Tuning a nanobody against lipoprotein LpqN

The target is LpqN from Streptomycetaceae: MNPKAAKPQCQPFADLEDLSGAAAPKAVTHLALESKETPGTIHSVSLALLPGDNAAKALEAARKALPSCGDFAETTDDPAPEESSTVEYALTGGAGYDLGDDALSLAFGTDGLYSIVVTVVRVGPVLVRGMSVNVFGPPPAAIPEAVMKAQVDKVAAITRPAH

The starting binder is a nanobody: EVQLQASGGGFVQPGGSLRLSCAASGYIPGKRYMGWFRQAPGKEREFVSAISADSSGDTYYADSVKGRFTISRDNSKNTVYLQMNSLRAEDTATYYCAPIAVVLRGDRLVVLIYWGQGTQVTVSS

Predicted complex (target, then binder):
């Protein structure tokens, strides 16, 4: 189910689209939010606990690969009958929110049909990833920072000793 | 299997009206909207209007058509309509009815647009 990048060096971005398929996560949870104020925009938040320092490595790998992956194709196993098995993206990246231990923002553009914005925050071994799509065509706003902060704060409370 | 029948296109003078209809059949997991899109020659497809698939029946319109177009549905016939009033030359396009689904593949959101065959609308004096 994890998408495969046509160029192996661009796989870090496909892995950030689907954390459940990334480097052996120990737990993945998610919830989806529909935006009433931005019609056609759907947000989701995923939390993935990764073994060792794989969360840090995932963000490092994506940041390092970004200059060579401005355009890439990825392939989905077992597409629906009307679904294209290969999608080509224009990819741009940025710093992300000033939250947690590290952060990254990514925009995946298609041929005007829909767009995806991903924002990732690392808290220790955990990736908190917000994902946004707009189903009416225009690029969506990223998931609101307040939503990401709430999830980051919950993760930090779980991973820290009580005071 | 999803089947879509869009109809009601034709030739009309500026200021005229047309009503498009789209009959849909088949199960679509994760269906969120029934949408209308259009594509003028040499342009990308663009969103026109949508109606929520849930009981709310909420409607949405591109700015270029607000106040002129009205989307509606008849669930007993599995049919969605687009009433197009005050038509202009720039409304000339092939119009597509498309169910829109959002599903999870793993934890990735995937947008699926189920394209039907289009119907031609031509607005000309």
């Amino acid at each position: 189910m994890n998408p495969k990048a046509a160029k192996p060096q661009c796989q870090p971005f496909a892995d950030l689209e689907d954390l459940s398929g990334a480097a052996a996560p120990k737990a993945v949870t998610h919830l989806a939010l529909e935006s009433k104020e931005t019609p056609g925009t759907i947000h989701s938040v995923s939390l993935a606990l990764l073994p060792g320092d794989n969360a840090a490595k995932a963000l490092e790998a994506a940041r390092k690969a970004l200059p060579s992956c401005g355009d890439f194709a990825e392939t989905t196993d077992d597409p629906a009958p009307e679904e294209s098995s290969t999608v080509e993206y224009a990819l741009t990246g940025g710093a992300g929110y000033d939250l947690g231990d590290d952060a990254l923002s990514l925009a995946f553009g298609t041929d005007g049909l829909y767009s995806i914005v991903v924002t990732v925050v690392r808290v220790g071994p955990v990736l908190v990833r917000g994902m946004s799509v707009n189903v009416f065509g225009p690029p969506p706003a990223a998931i609101p920072e307040a939503v990401m902060k709430a999830q980051v704060d919950k993760v930090a409370a779980i991973t820290r000793p009580a005071h | 299997e999803v089947q879509l029948q869009a109809s009601g296109g034709g030739f009309v003078q500026p200021g005229g009206s047309l009503r498009l209809s789209c009959a849909a059949s088949g199960y679509i997991p994760g269906k969120r909207y029934m949408g209308w899109f259009r594509q003028a020659p040499g342009k990308e497809r663009e969103f026109v209007s949508a109606i929520s698939a849930d009981s709310s029946g909420d409607t949405y319109y591109a700015d270029s058509v607000k106040g002129r177009f009205t989307i509606s549905r008849d669930n007993s016939k599995n049919t969605v309509y687009l009433q197009m009033n005050s038509l202009r030359a720039e409304d000339t396009a092939t119009y597509y009815c498309a169910p829109i689904a959002v599903v999870l593949r793993g934890d990735r959101l995937v947008v699926l647009i189920y394209w039907g065959q289009g119907t031609q609308v031509t607005v000309s004096s």

The site on the target combines a hydrophobic patch (I42, L113, Y114, M131, V133, V135, F136) with acidic residues (E17, D18, E82, E83) and the basic R129. The binder meets it mainly through its CDR3 loop. Numbering runs sequentially along each chain, without an antibody scheme.

All structures and binding effects here are computed, not measured, and may be mistaken. Each step makes one change to the working design, the best binder so far.

1. Problem: Does D107N, in CDR3, lose or gain affinity? Solution: It gains predicted affinity. The aspartate forms a salt bridge with target R129 but sits near the like-charged D18. Asparagine gives up the bridge, keeps a backbone hydrogen bond to R129 and bonds to target H30. Relief of the repulsion may outweigh the lost bridge. D107N enters the working design.

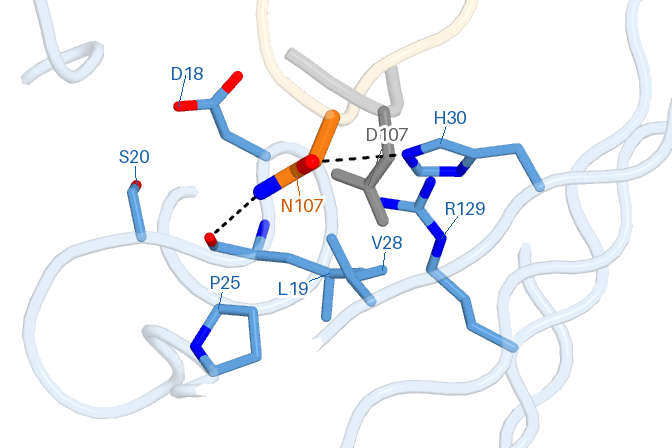
D107N near D18, L19, H30 and R129, with the old side chain gray, the new one orange and target residues blue. Dashes in these pictures mark polar contacts in a single prediction; the description keeps to bonds found in a majority of the models.

2. Problem: How does N107Y look for binding? Solution: Unremarkable, with predicted binding about unchanged. Tyrosine drops the hydrogen bonds to target L19 and H30 and lies against L19, P25 and V28. Nonpolar contact seems to compensate. Asparagine stays.

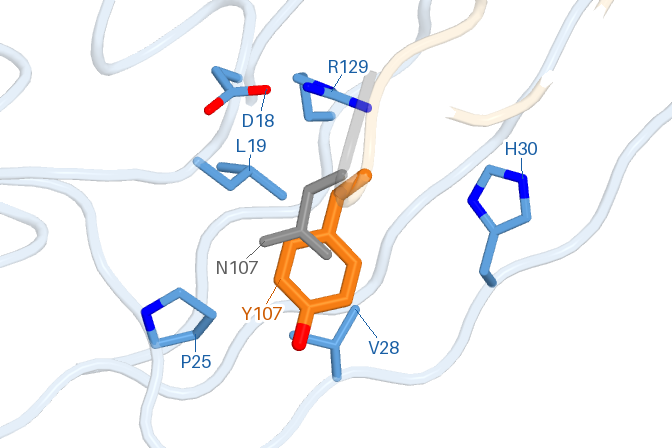
N107Y beside target L19, P25, V28 and H30.

3. Problem: Would I100E, in CDR3, loosen the binder's grip? Solution: Yes, the modelled grip loosens greatly. Isoleucine rests on target V135 and F136, which glutamate hardly reaches. Losing that contact and placing a charge beside a greasy surface probably both hurt. Isoleucine stays.

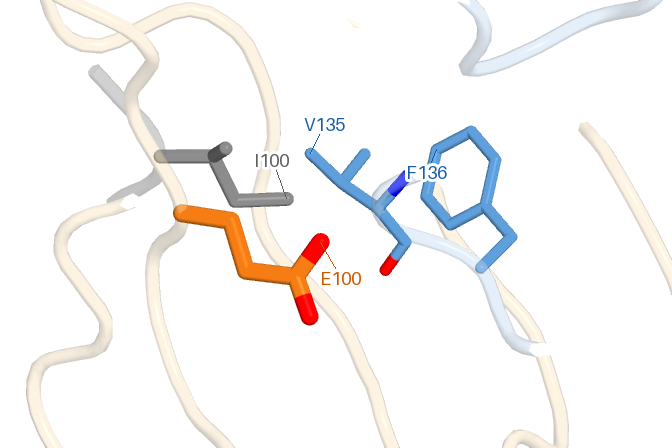
I100E next to target V135 and F136.

4. Problem: What consequence does L109F, in CDR3, have? Solution: Little; computed binding is about the same. Leucine nestles among target I42, S44, M131 and V133. Phenylalanine keeps only S44 and adds A32, while binder R105 regains a salt bridge to target E83. These shifts may offset each other. Leucine remains.

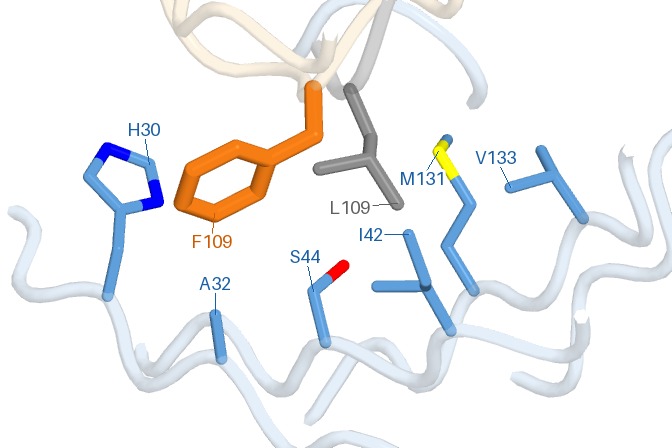
L109F among target A32, I42, S44, M131 and V133.

5. Problem: Does I113Y, in CDR3, give the target a stronger partner? Solution: Yes, a stronger one is predicted. Isoleucine touches only target L113. Tyrosine keeps that contact, reaches target Y114 and hydrogen-bonds to the backbone of V135. A broad ring with a polar tip appears to suit this edge of the patch. I113Y is carried forward.

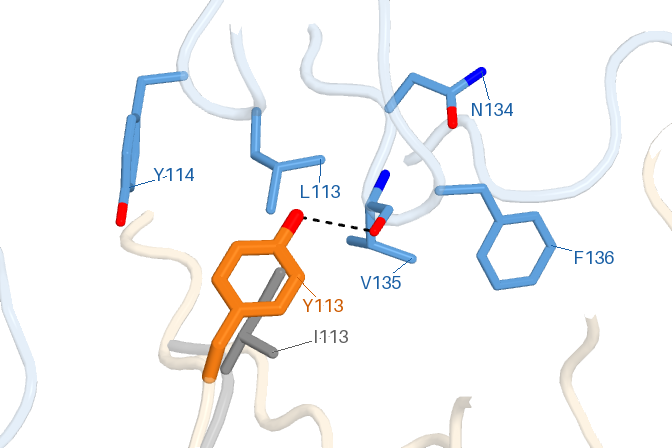
I113Y with target L113, Y114 and V135.

6. Problem: Does the CDR3 variant R108N bind more tightly or more loosely? Solution: Neither; it is expected to bind about as well. Arginine forms salt bridges with target D18 and E83 and touches M131. Asparagine instead hydrogen-bonds to E17 and stays against D18, so the positive charge seems dispensable. Arginine is retained.

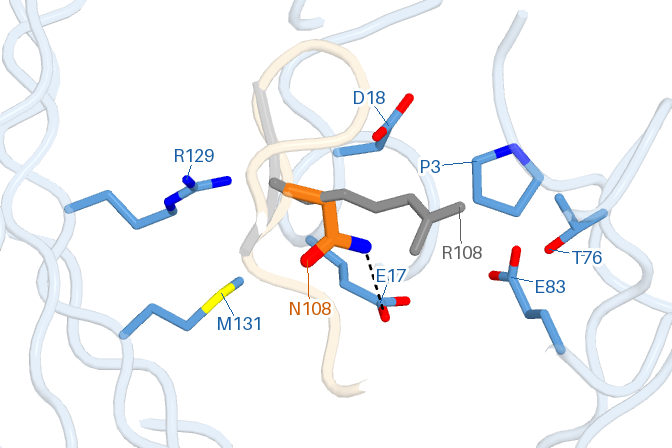
R108N near target E17, D18, E83 and M131.

7. Problem: Is affinity gained or lost with A50F, in CDR2? Solution: Predicted affinity is lost. Both side chains contact target F136, and the few new contacts elsewhere do not explain the drop. The ring may crowd a spot already shared by binder Y33, F47 and Y60. Alanine stays.

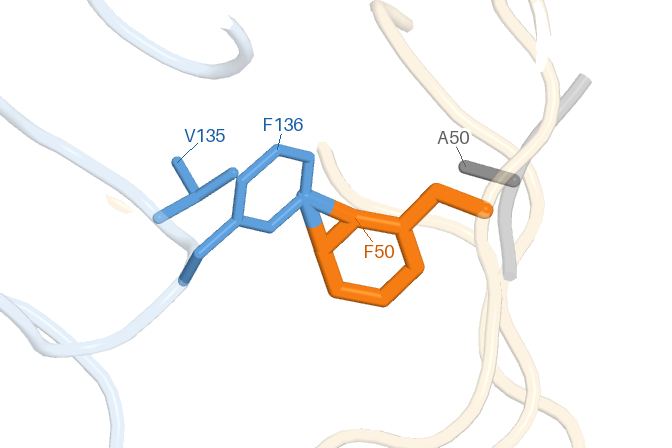
A50F facing target V135 and F136.

8. Problem: What is the outlook for R105H, in CDR3? Solution: Modelled binding is essentially level. Arginine hydrogen-bonds to the backbone of target D78 and touches A80. Histidine does both, adding a bond to the A80 backbone and contact with P79. This loop apparently accepts either polar side chain. The working design keeps arginine.

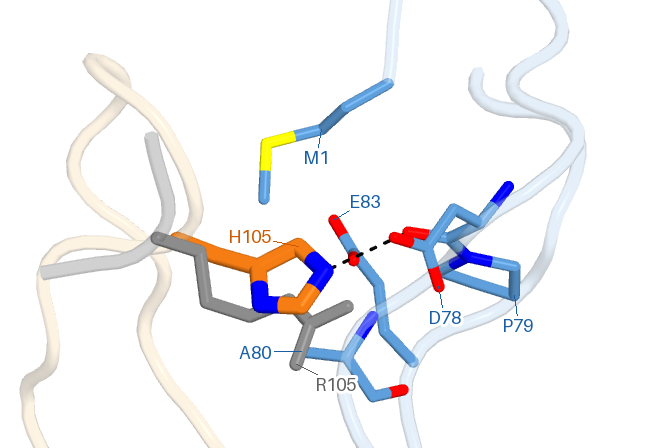
R105H along target D78, P79 and A80.

9. Problem: If Y33I were made in CDR1, would the binder lose grip? Solution: Yes, its grip is predicted to slacken. Tyrosine spans target V135 and F136, whereas isoleucine reaches only F136. Hydrophobicity alone seems insufficient without the ring's reach. Tyrosine remains.

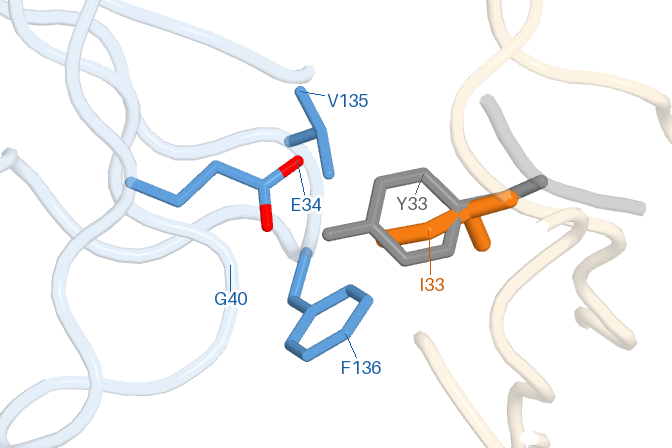
Y33I beside target V135 and F136.

10. Problem: What does V110L, in CDR3, do to binding? Solution: Next to nothing in the model. Valine and leucine both lean on target E83, an acidic residue that probably offers little to an extra carbon. A salt bridge between binder R32 and target E34 disappears without evident cost. Valine stays.

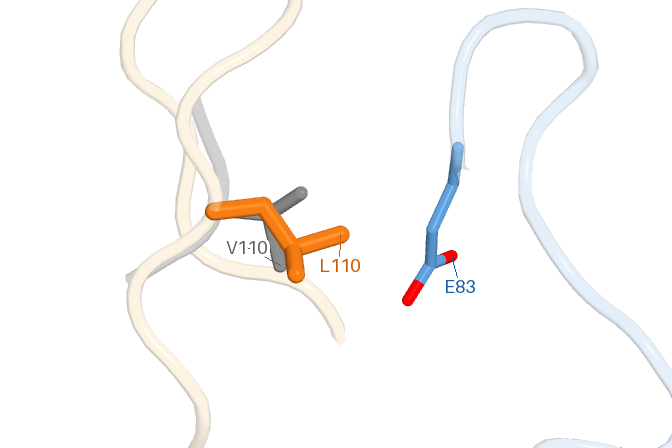
V110L against target E83.

11. Problem: Does V111P, in CDR3, make a stronger partner for the target? Solution: Yes, by prediction. Valine contacts target V133 and V135, and proline contacts V133 and Y114. Binder Y113 also gains a hydrogen bond to the backbone of target L113. Proline restricts the main chain and may steady the loop in a favorable shape. V111P joins the working design.

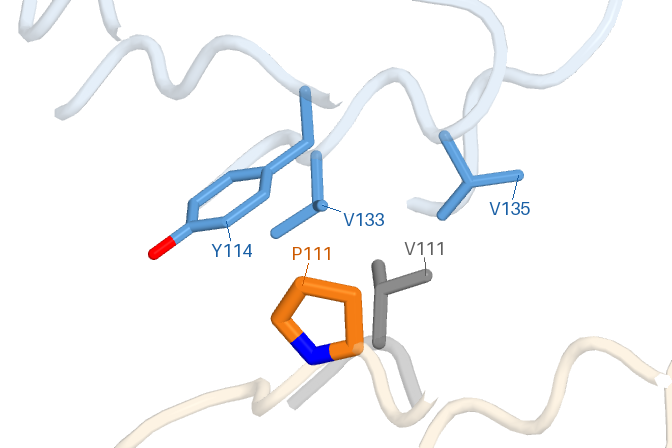
V111P among target Y114, V133 and V135.

12. Problem: Is binding tighter or looser with S55G, in CDR2? Solution: Neither; computed binding is comparable. Serine and glycine both lack lasting contact with the target, which likely explains the indifference, although binder R105 loses its salt bridge to target E83. Serine is kept.

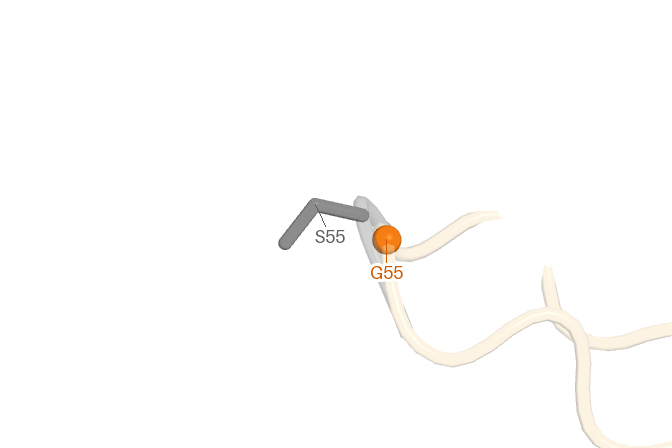
S55G, with no target residue near enough to draw.

13. Problem: Does N107G lose or gain affinity? Solution: It loses predicted affinity. In the working design, asparagine now touches target L19 and hydrogen-bonds to D18 and R129. Glycine keeps only its backbone bond to R129. Since tyrosine was tolerated, the cost probably comes from having no side chain against L19, or from a floppier loop. Asparagine stays.

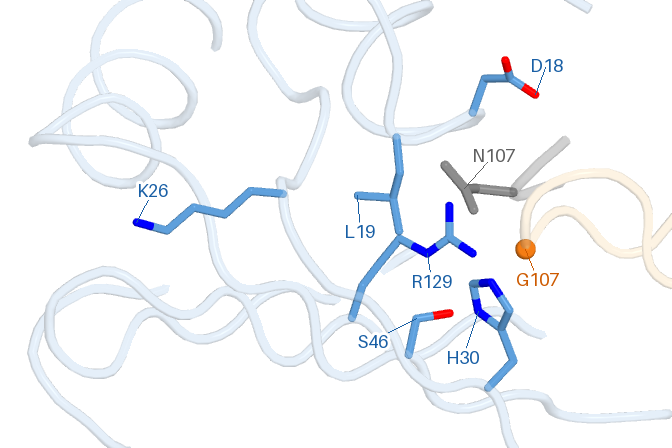
N107G near target D18, L19 and R129.

14. Problem: How does Y113H look for binding? Solution: Poor; modelled binding deteriorates. Histidine keeps the hydrogen bond to the backbone of target V135 and touches that residue, but loses both the bond and the packing with target L113. Binder F37 also parts from L113. Isoleucine touched L113 alone, so tyrosine's advantage may lie in engaging both residues. Tyrosine remains.

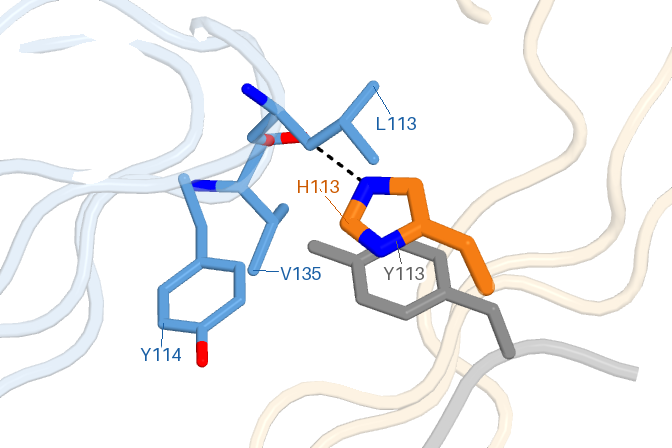
Y113H with target L113, Y114 and V135.

15. Problem: Would L112T, in CDR3, loosen the grip? Solution: Yes, a looser grip is expected. Leucine lies across target A80, E82 and E83. The shorter threonine meets only E82, and binder R105 loses its salt bridge to E83. Coverage seems to count for more than polarity here, despite the acidic neighbors. Leucine stays.

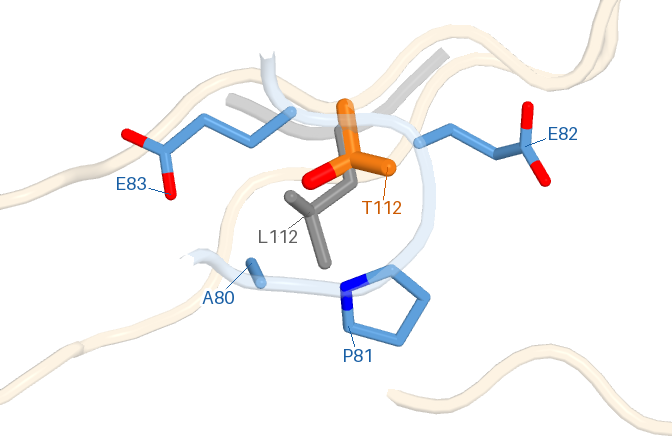
L112T beside target A80, E82 and E83.

The best design carries D107N, V111P and I113Y. It is predicted to bind far better than the start, with a confidently modelled interface.

Its sequence is: EVQLQASGGGFVQPGGSLRLSCAASGYIPGKRYMGWFRQAPGKEREFVSAISADSSGDTYYADSVKGRFTISRDNSKNTVYLQMNSLRAEDTATYYCAPIAVVLRGNRLVPLYYWGQGTQVTVSS

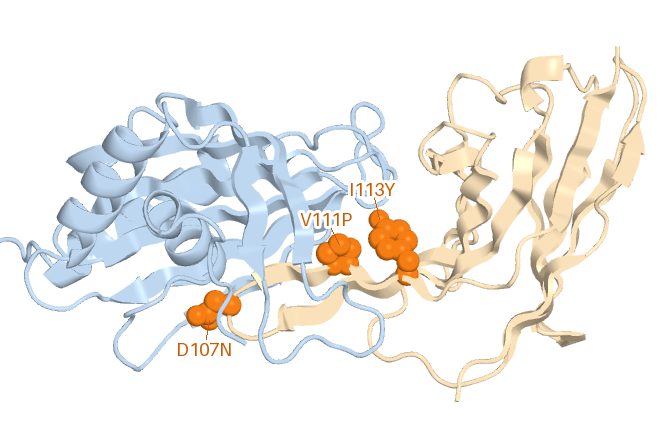
The whole final complex, with the target pale blue, the binder pale orange and the changed side chains as orange spheres.

What does this target want from a binder? The predictions favor nonpolar cover over its hydrophobic patch: binder I100 on target V135, the ring of Y33 across V135 and F136, and a small residue at 50 beside F136. They favor proline at binder 111 against target Y114 and V133, and tyrosine at 113, bonding to the backbones of target L113 and V135. Binder 107 does best with a neutral side chain that reaches target L19, and 112 with leucine spanning target A80, E82 and E83.

Binder positions 55, 105, 108, 109 and 110 each tolerate the one alternative tried, and individual salt bridges appear expendable. The predictions argue against an acid at 100 or 107, a bulky ring at 50, and the smaller replacements that surrender contact at 33, 107, 112 and 113.